# A minibinder against an IS200/IS605 family transposase

The target is an IS200/IS605 family transposase from Bacteroidota, possibly a single domain of it.

Target sequence: MPNTYTQIYLHFVFAVKYREAVIKPEWEDRLHRYITGIVQGNGHKLLAVNSASDHTHLLVGFDTRQTIADLMRLVKGDSAEFVNKEKLTIGKFQWQEGYGAFSHSRS

Starting binder: DDVEFVFDDFDAFNFTPEQMREFFATLKPLLEQLKEQGLSPELKESLKAYIRYFLRRFEKFRDRYGGPYDAFDDYYRKFFR

Here is the predicted structure of the unmutated complex.
């Protein structure tokens, strides 16, 4: 219990592989709802999500019981699997390896 | 008050000026959504720091592609005043 008193806010950005502009308005909301489910199902609070045609932003109230790397592996892996399973793109959908994760610390 | 980019190299994203424009266009609705939910002072400062980091990194595009940069910088200043 004491280890959960601090609320950490993390900003994430990750891009489609090759910077392909394939995220379309027609299915963007489905992607966001799926990502929301992953983030909140892992005990975090998704505060905001939005996408351009080639990248996605997340703002997360982060629960320190999971590592940043584990959360991003699940979000990127499972959402790419969702996009491919539902055939939302022509050809295989992949996120670019890596991500931006950004925090603001206070002293 | 420190701002940290916890992972990854910004330059690895290979943003073009058009992708900068889309980045800003994507952030604007996200900020409006968060404002409607209510911005605690802590969250507001976190957002301000996050966006300032990207404004600084995208300044390299301002000299040749400054319209979208300046438009978003103006919006940012109004949003966080």
């Amino acid at each position: 219990m004491p280890n959960t008193y601090t609320q950490i806010y993390l900003h994430f950005v990750f891009a489609v592989k090759y910077r392909e502009a394939v995220i379309k308005p027609e299915w963007e909301d489905r992607l966001h709802r799926y990502i929301t489910g992953i983030v909140q199902g892992n005990g975090h609070k998704l505060l905001a999500v939005n996408s351009a045609s080639d990248h996605t932003h997340l703002l997360v109230g982060f629960d320190t019981r999971q590592t940043i790397a584990d959360l991003m592996r699940l979000v990127k892996g499972d959402s790419a699997e969702f996009v491919n399973k539902e055939k939302l793109t022509i050809g295989k959908f992949q996120w670019q390896e890596g991500y931006g994760a950004f925090s603001h610390s206070r002293s | 008050d420190d701002v940290e980019f916890v992972f990854d190299d910004f330059d690895a994203f290979n943003f073009t000026p058009e992708q900068m424009r889309e980045f800003f266009a994507t952030l604007k609705p996200l900020l409006e959504q968060l404002k409607e939910q209510g911005l605690s002072p802590e969250l507001k400062e976190s957002l301000k720091a996050y966006i300032r980091y990207f404004l600084r990194r995208f300044e390299k595009f301002r000299d040749r592609y400054g319209g979208p940069y300046d438009a978003f910088d103006d919006y940012y200043r109004k949003f966080f005043r």

All structures and effects on binding described here are computed predictions, not laboratory measurements.

## The first helix

The first variant combines F23Y in the binder's first helix with E42R in its second, and predicted affinity is far lower. In the starting design, F23 rests against target H55 and H57, while E42 only grazes target Y9. The variant cannot be placed reliably, so neither the added hydroxyl nor the charge reversal can be singled out. The starting design remains the incumbent.

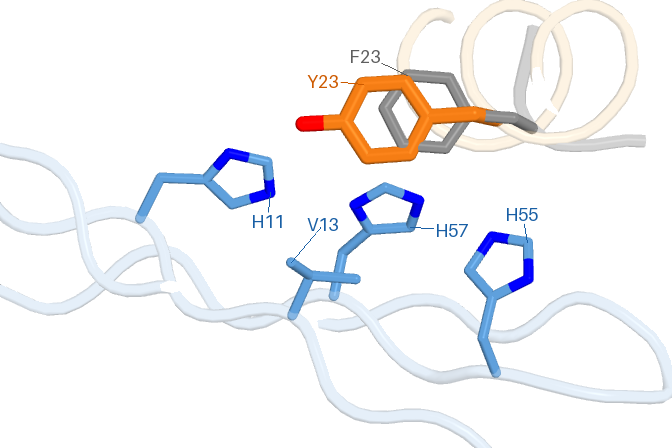
F23Y beside target H11, V13, H55 and H57, with the old side chain gray, the new one orange and target residues blue. Throughout, dashed lines are the polar contacts of just the one model drawn; the text follows the consensus of the predictions, so the two can differ.

With P29E, in the same helix as F23, the modelled interaction gets stronger. Proline hardly reaches target N50, whereas glutamate hydrogen-bonds to it, and binder D9 gains backbone pairing with target Y99. Replacing a helical proline and adding an acidic group may both help, so the bond to N50 need not be the cause. This variant becomes the incumbent.

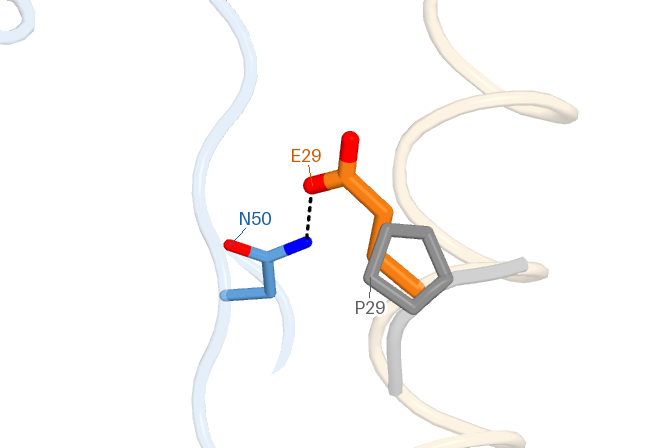
P29E and target N50.

## The loop and the second helix

F13Y with Y50Q leaves predicted affinity about the same. In the binder's loop, Y13 keeps the contacts of F13 with target A15, R19, Q96 and Y99, trades target V13 for F14, and hydrogen-bonds to the backbone of target G98. In the second helix, Q50 hydrogen-bonds to target H11 and the Y9 backbone. The new bonds may merely repay the cost of shedding water, and neither mutation is kept.

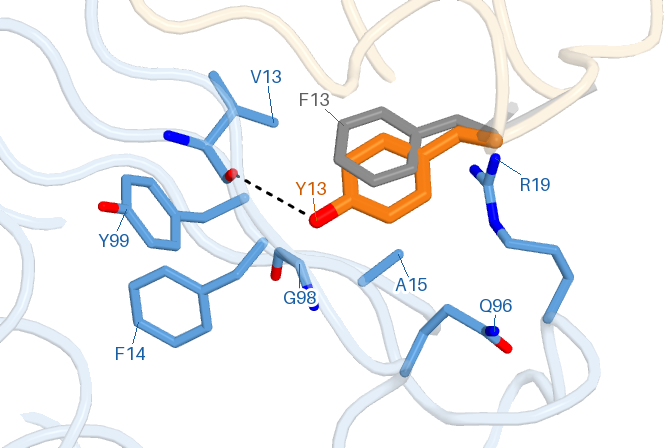
F13Y among target V13, F14, A15, R19, Q96, G98 and Y99.

Y50Q alone is predicted to be tolerated, with no gain. Glutamine gives up the ring's packing against target H11 and F102, stays beside target S103 and bonds to the target Y9 backbone. An aromatic ring seems dispensable here. The incumbent stands.

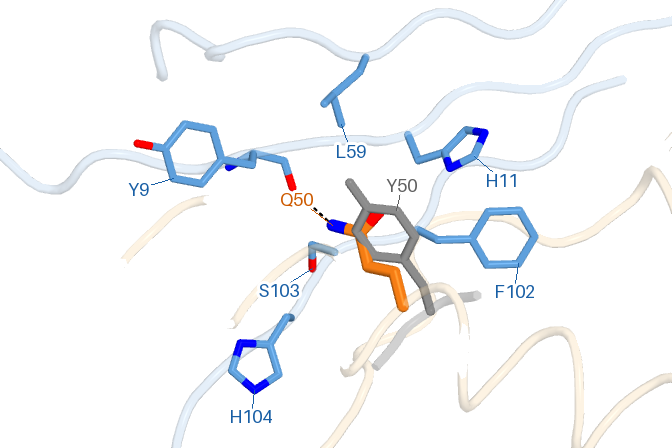
Y50Q with target Y9, H11, L59, F102, S103 and H104.

## The helix at N50 and the loop at R19

E29M is predicted to be severely damaging and is dropped. The hydrogen bond to target N50 disappears, and methionine makes only marginal contact. Since methionine suits helices well, removing proline is probably not all this position needs. Loss of the negative charge may matter, though the contacts alone do not account for so large a fall.

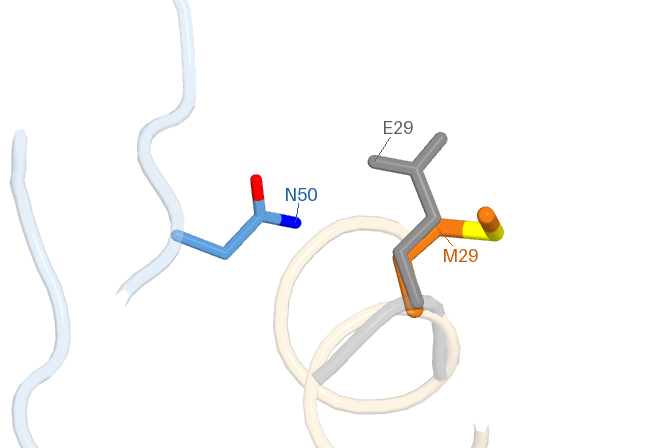
E29M beside target N50.

F5Y together with F15W is favored by the calculation. On the binder's strand, Y5 still lies against target F102 and now pairs its backbone with target S103. In the loop, F15 leans on target R19, while the larger W15 also reaches target V13 and H55. An indole offers a broad face for arginine and nonpolar neighbours, a plausible source of the gain, but neither mutation is tested alone. Both enter the incumbent.

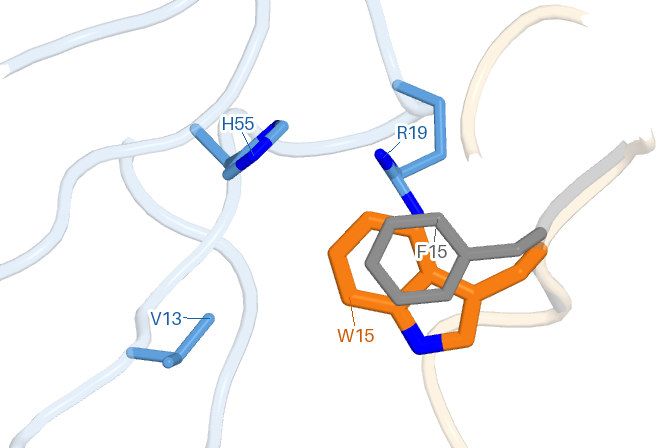
F15W with target V13, R19 and H55.

## The strand and its neighbours

V3L, near the start of the binder's strand, makes no appreciable difference to the modelled interaction. Valine and leucine alike only skim target S103 and H104, so the extra carbon apparently finds nothing to fill. V3 stays.

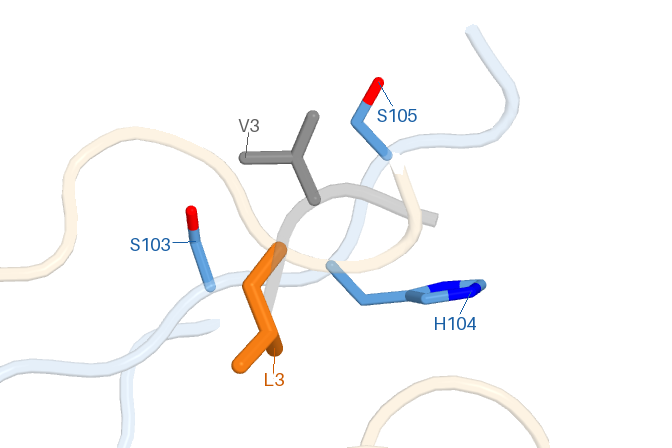
V3L near target S103, H104 and S105.

For E4D with F10I, predicted affinity is lower. D4 preserves the backbone pairing with target S103 and adds hydrogen bonds to target S103 and S105. In the loop, I10 still meets target F102, but binder W15 loses touch with target V13. Removing the ring at position 10 may loosen the loop, or aspartate may suit the strand poorly. The pair is discarded.

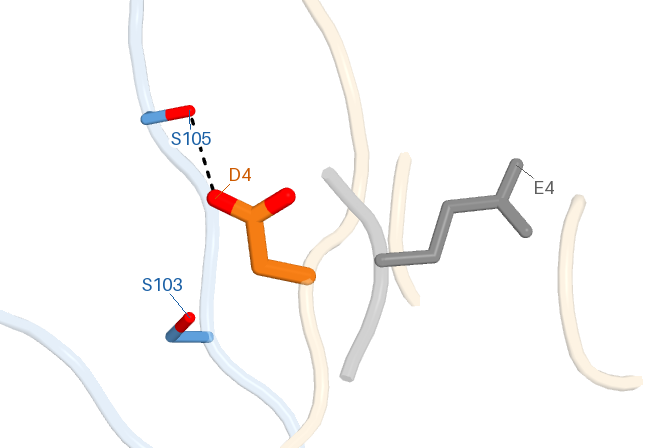
E4D with target S103 and S105.

D8N with Y50I is predicted to be advantageous. D8 is in slight contact with target Y99 and F102, whereas the neutral N8 settles against F102. I50 keeps the tyrosine's packing with target H11, F102 and S103, while giving up target H104 and a hydrogen bond to the target Y9 backbone. Less charge beside an aromatic ring and a compact nonpolar side chain could each help. Both are carried forward.

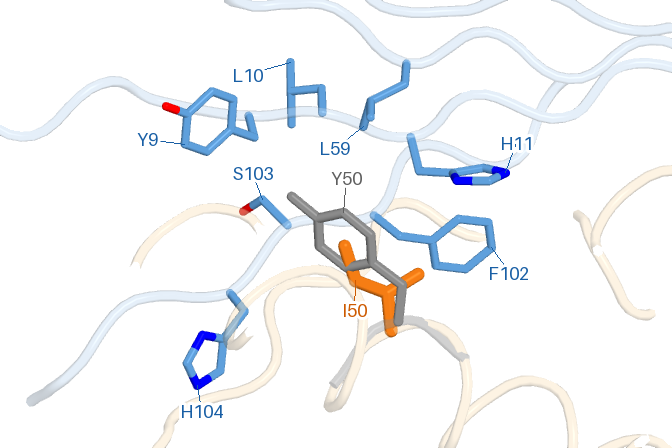
Y50I among target Y9, L10, H11, L59, F102, S103 and H104.

## Both helices and the loop

Predicted affinity holds steady with S46T, in the second helix. Serine brushes target Y9 and H104, and threonine, with its extra methyl, sits more firmly against H104. Binder L30 meanwhile loses contact with target N50. The incumbent is unchanged.

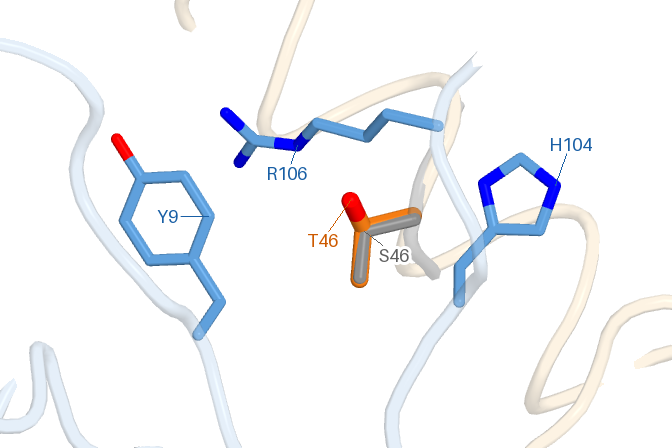
S46T near target Y9, H104 and R106.

When F10V is combined with L27F, the modelled interaction gets much weaker. In the first helix, F27 presses against target H11 and H57, which leucine scarcely meets. V10, however, has no consistent contact with the target, and the loop loosens: binder D9 loses contacts with target Y99, and binder W15 with target V13. A hollow at position 10, crowding at 27, or both could be responsible. Neither mutation is retained.

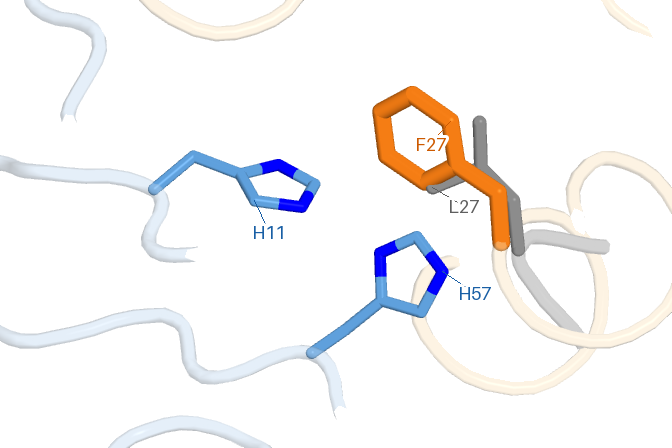
L27F with target H11 and H57.

Q19M with T26S, both in the first helix, is disfavored by the calculation. M19 stays against target R19 but cannot make glutamine's hydrogen bond to target D54. S26 keeps a backbone hydrogen bond to target N50, yet exchanges threonine's packing against target N50, S51 and H57 for contact with A52 and a hydrogen bond to H57. The lost amide or the lost methyl could explain the decline, and the incumbent stays.

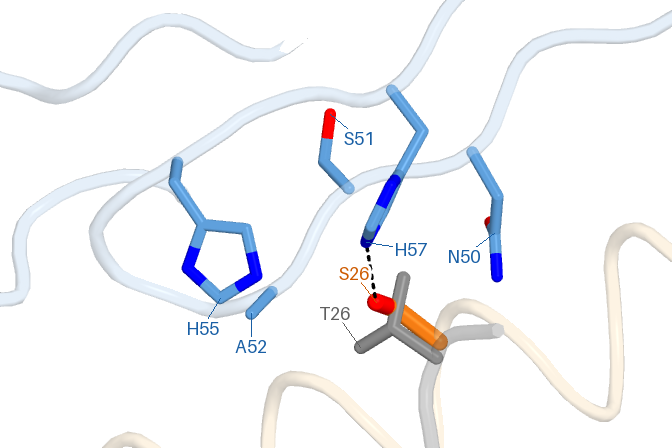
T26S with target N50, S51, A52, H55 and H57.

## The strand and adjoining contacts

D2E with S46T is predicted to be neutral. At the tip of the binder's strand, E2 pairs its backbone with target S105, which D2 only grazes, and T46 again lies against target H104. These peripheral contacts seem to add little, and the variant is set aside.

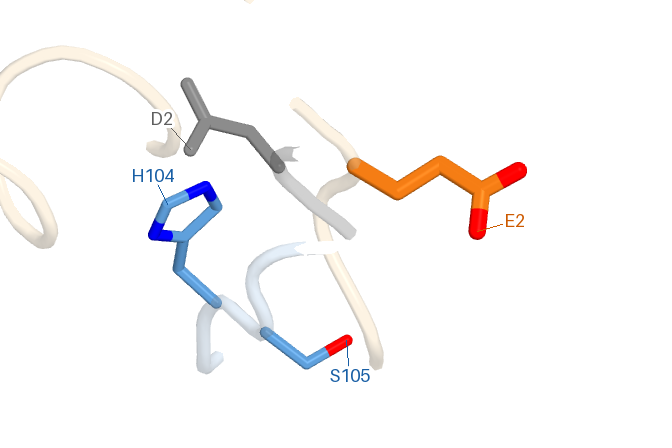
D2E near target H104 and S105, with the old binder superimposed on the new pose.

The modelled interaction gets weaker with E4H and Q19M. H4 pairs its backbone with target S103, where E4 has little contact. M19 again lacks the hydrogen bond to target D54, and binder Q37 loses its bond to the target L47 backbone. A second decline involving Q19M suggests that the glutamine matters, although the mutation is never isolated. Both are dropped.

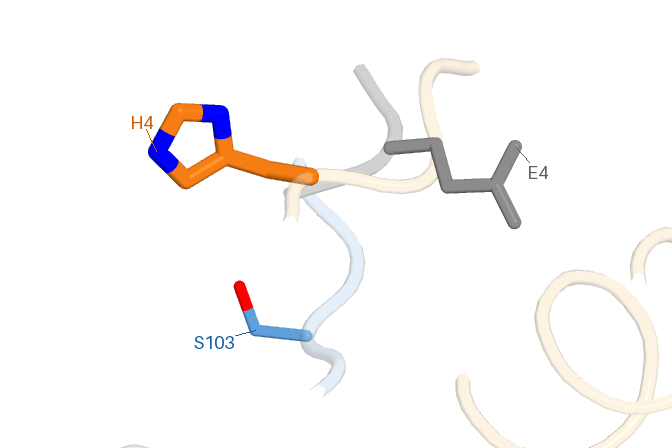
E4H and target S103.

F10V paired with S46T lowers predicted affinity and is not kept. T46 meets target H104 as before, and V10 still touches target F102. However, binder F13 slips from target G98 and Y99, and binder W15 from target V13. Because S46T alone is tolerated, F10V is the likely cause. Every variant with a smaller residue here loses the W15 contact with V13, suggesting that F10 braces the loop.

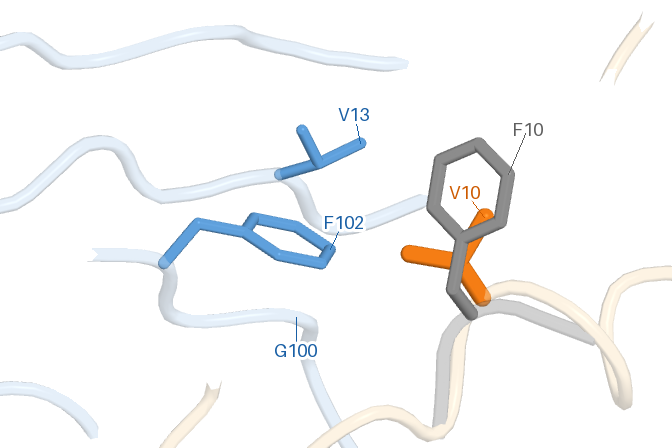
F10V with target V13, G100 and F102.

V6I with Q33K brings no real change in predicted affinity. On the strand, I6 shifts from target F102 to I68 and pairs its backbone with target A101. In the first helix, K33 bonds to the backbone of target V49, which Q33 only approaches, while binder Q37 loses its bond to target L47. Gains and losses may cancel, and the incumbent remains.

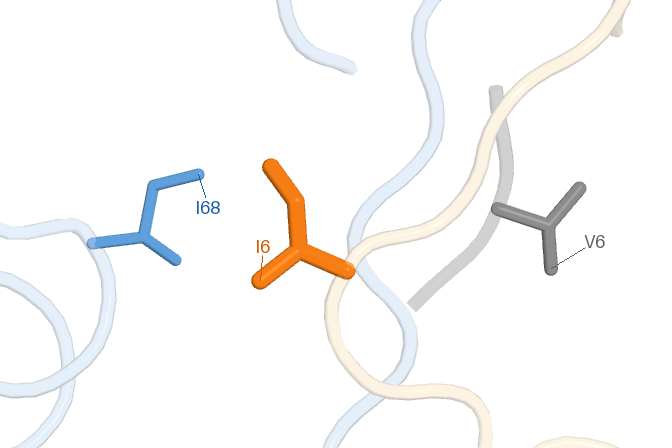
V6I near target I68, with the old binder superimposed on the new pose.

## The first helix at H57 and N50

F23V with E29D is strongly disfavored by the calculation. F23 spans target V13, H55 and H57, but valine reaches only H55, probably leaving a gap in the interface. The shorter D29 also loses the hydrogen bond to target N50. The variant is discarded.

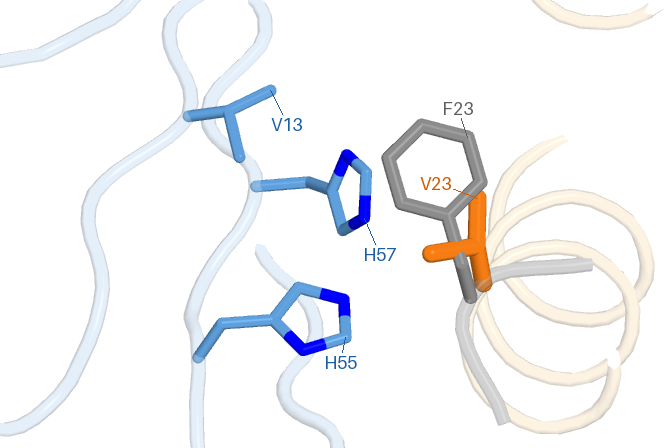
F23V with target V13, H55 and H57.

E29D alone is predicted to be tolerated, though no better than the incumbent, so E29 stays. Aspartate hardly contacts target N50, so that hydrogen bond appears dispensable. Since both acids outperform their nonpolar alternatives, proline and methionine, negative charge or polarity is the likelier requirement. The result also points to F23V as the main cause of the preceding loss.

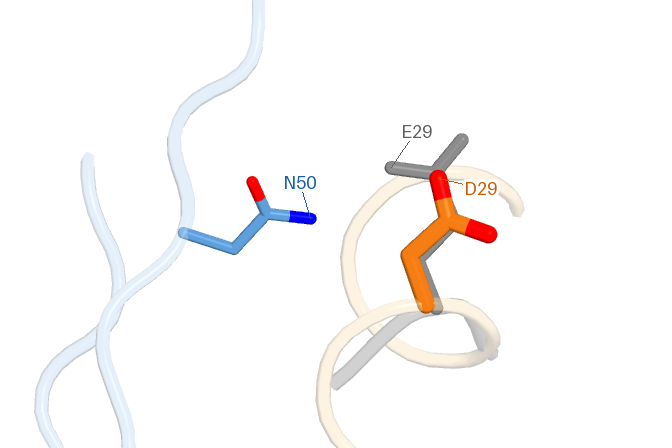
E29D beside target N50.

## What the target wants from a binder

The best design carries F5Y, D8N, F15W, P29E and Y50I. Its predicted affinity is far higher than that of the starting design, and its interface is modelled with confidence.

Final binder: DDVEYVFNDFDAFNWTPEQMREFFATLKELLEQLKEQGLSPELKESLKAIIRYFLRRFEKFRDRYGGPYDAFDDYYRKFFR

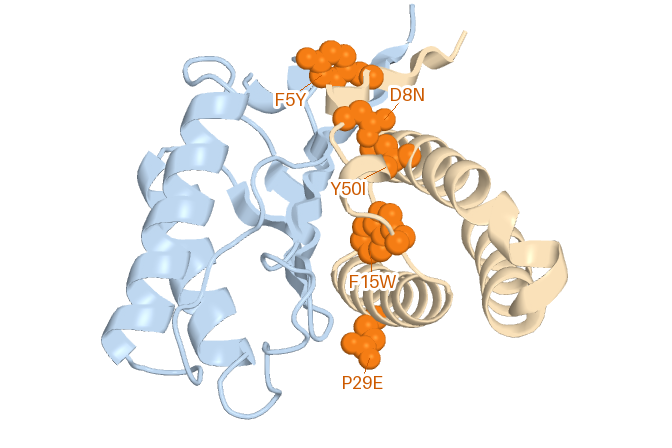
The final complex, with the target pale blue, the binder pale orange and side chains that differ from the start as orange spheres.

The predictions favor a binder strand that pairs along the target's backbone from Y99 to S105, followed by an aromatic loop. In that loop, binder F10 lies against target F102, F13 against target V13 to A15 and Y99, and W15 against target V13, R19 and H55. Tyrosine at position 13 is tolerated alongside Y50Q.

In the first helix, the calculation favors phenylalanine at 23 over the target's histidines, an acidic residue at 29 and, less certainly, Q19 facing target D54 and T26 beside target N50. Binder L30, L34, L43 and L47 cover the nonpolar patch around target L47, A48 and L59, though none is varied here. Position 50 needs no ring: isoleucine is favored in combination with N8, just as W15 is with Y5.

The predictions argue against shrinking F10 or F23 and against a nonpolar residue at 29. Q19M, L27F and the pair F23Y and E42R also warrant caution, although their individual effects are unresolved. Conservative changes at binder positions 2, 3 and 46 offer little, and extra hydrogen bonds alone do not reliably raise predicted affinity.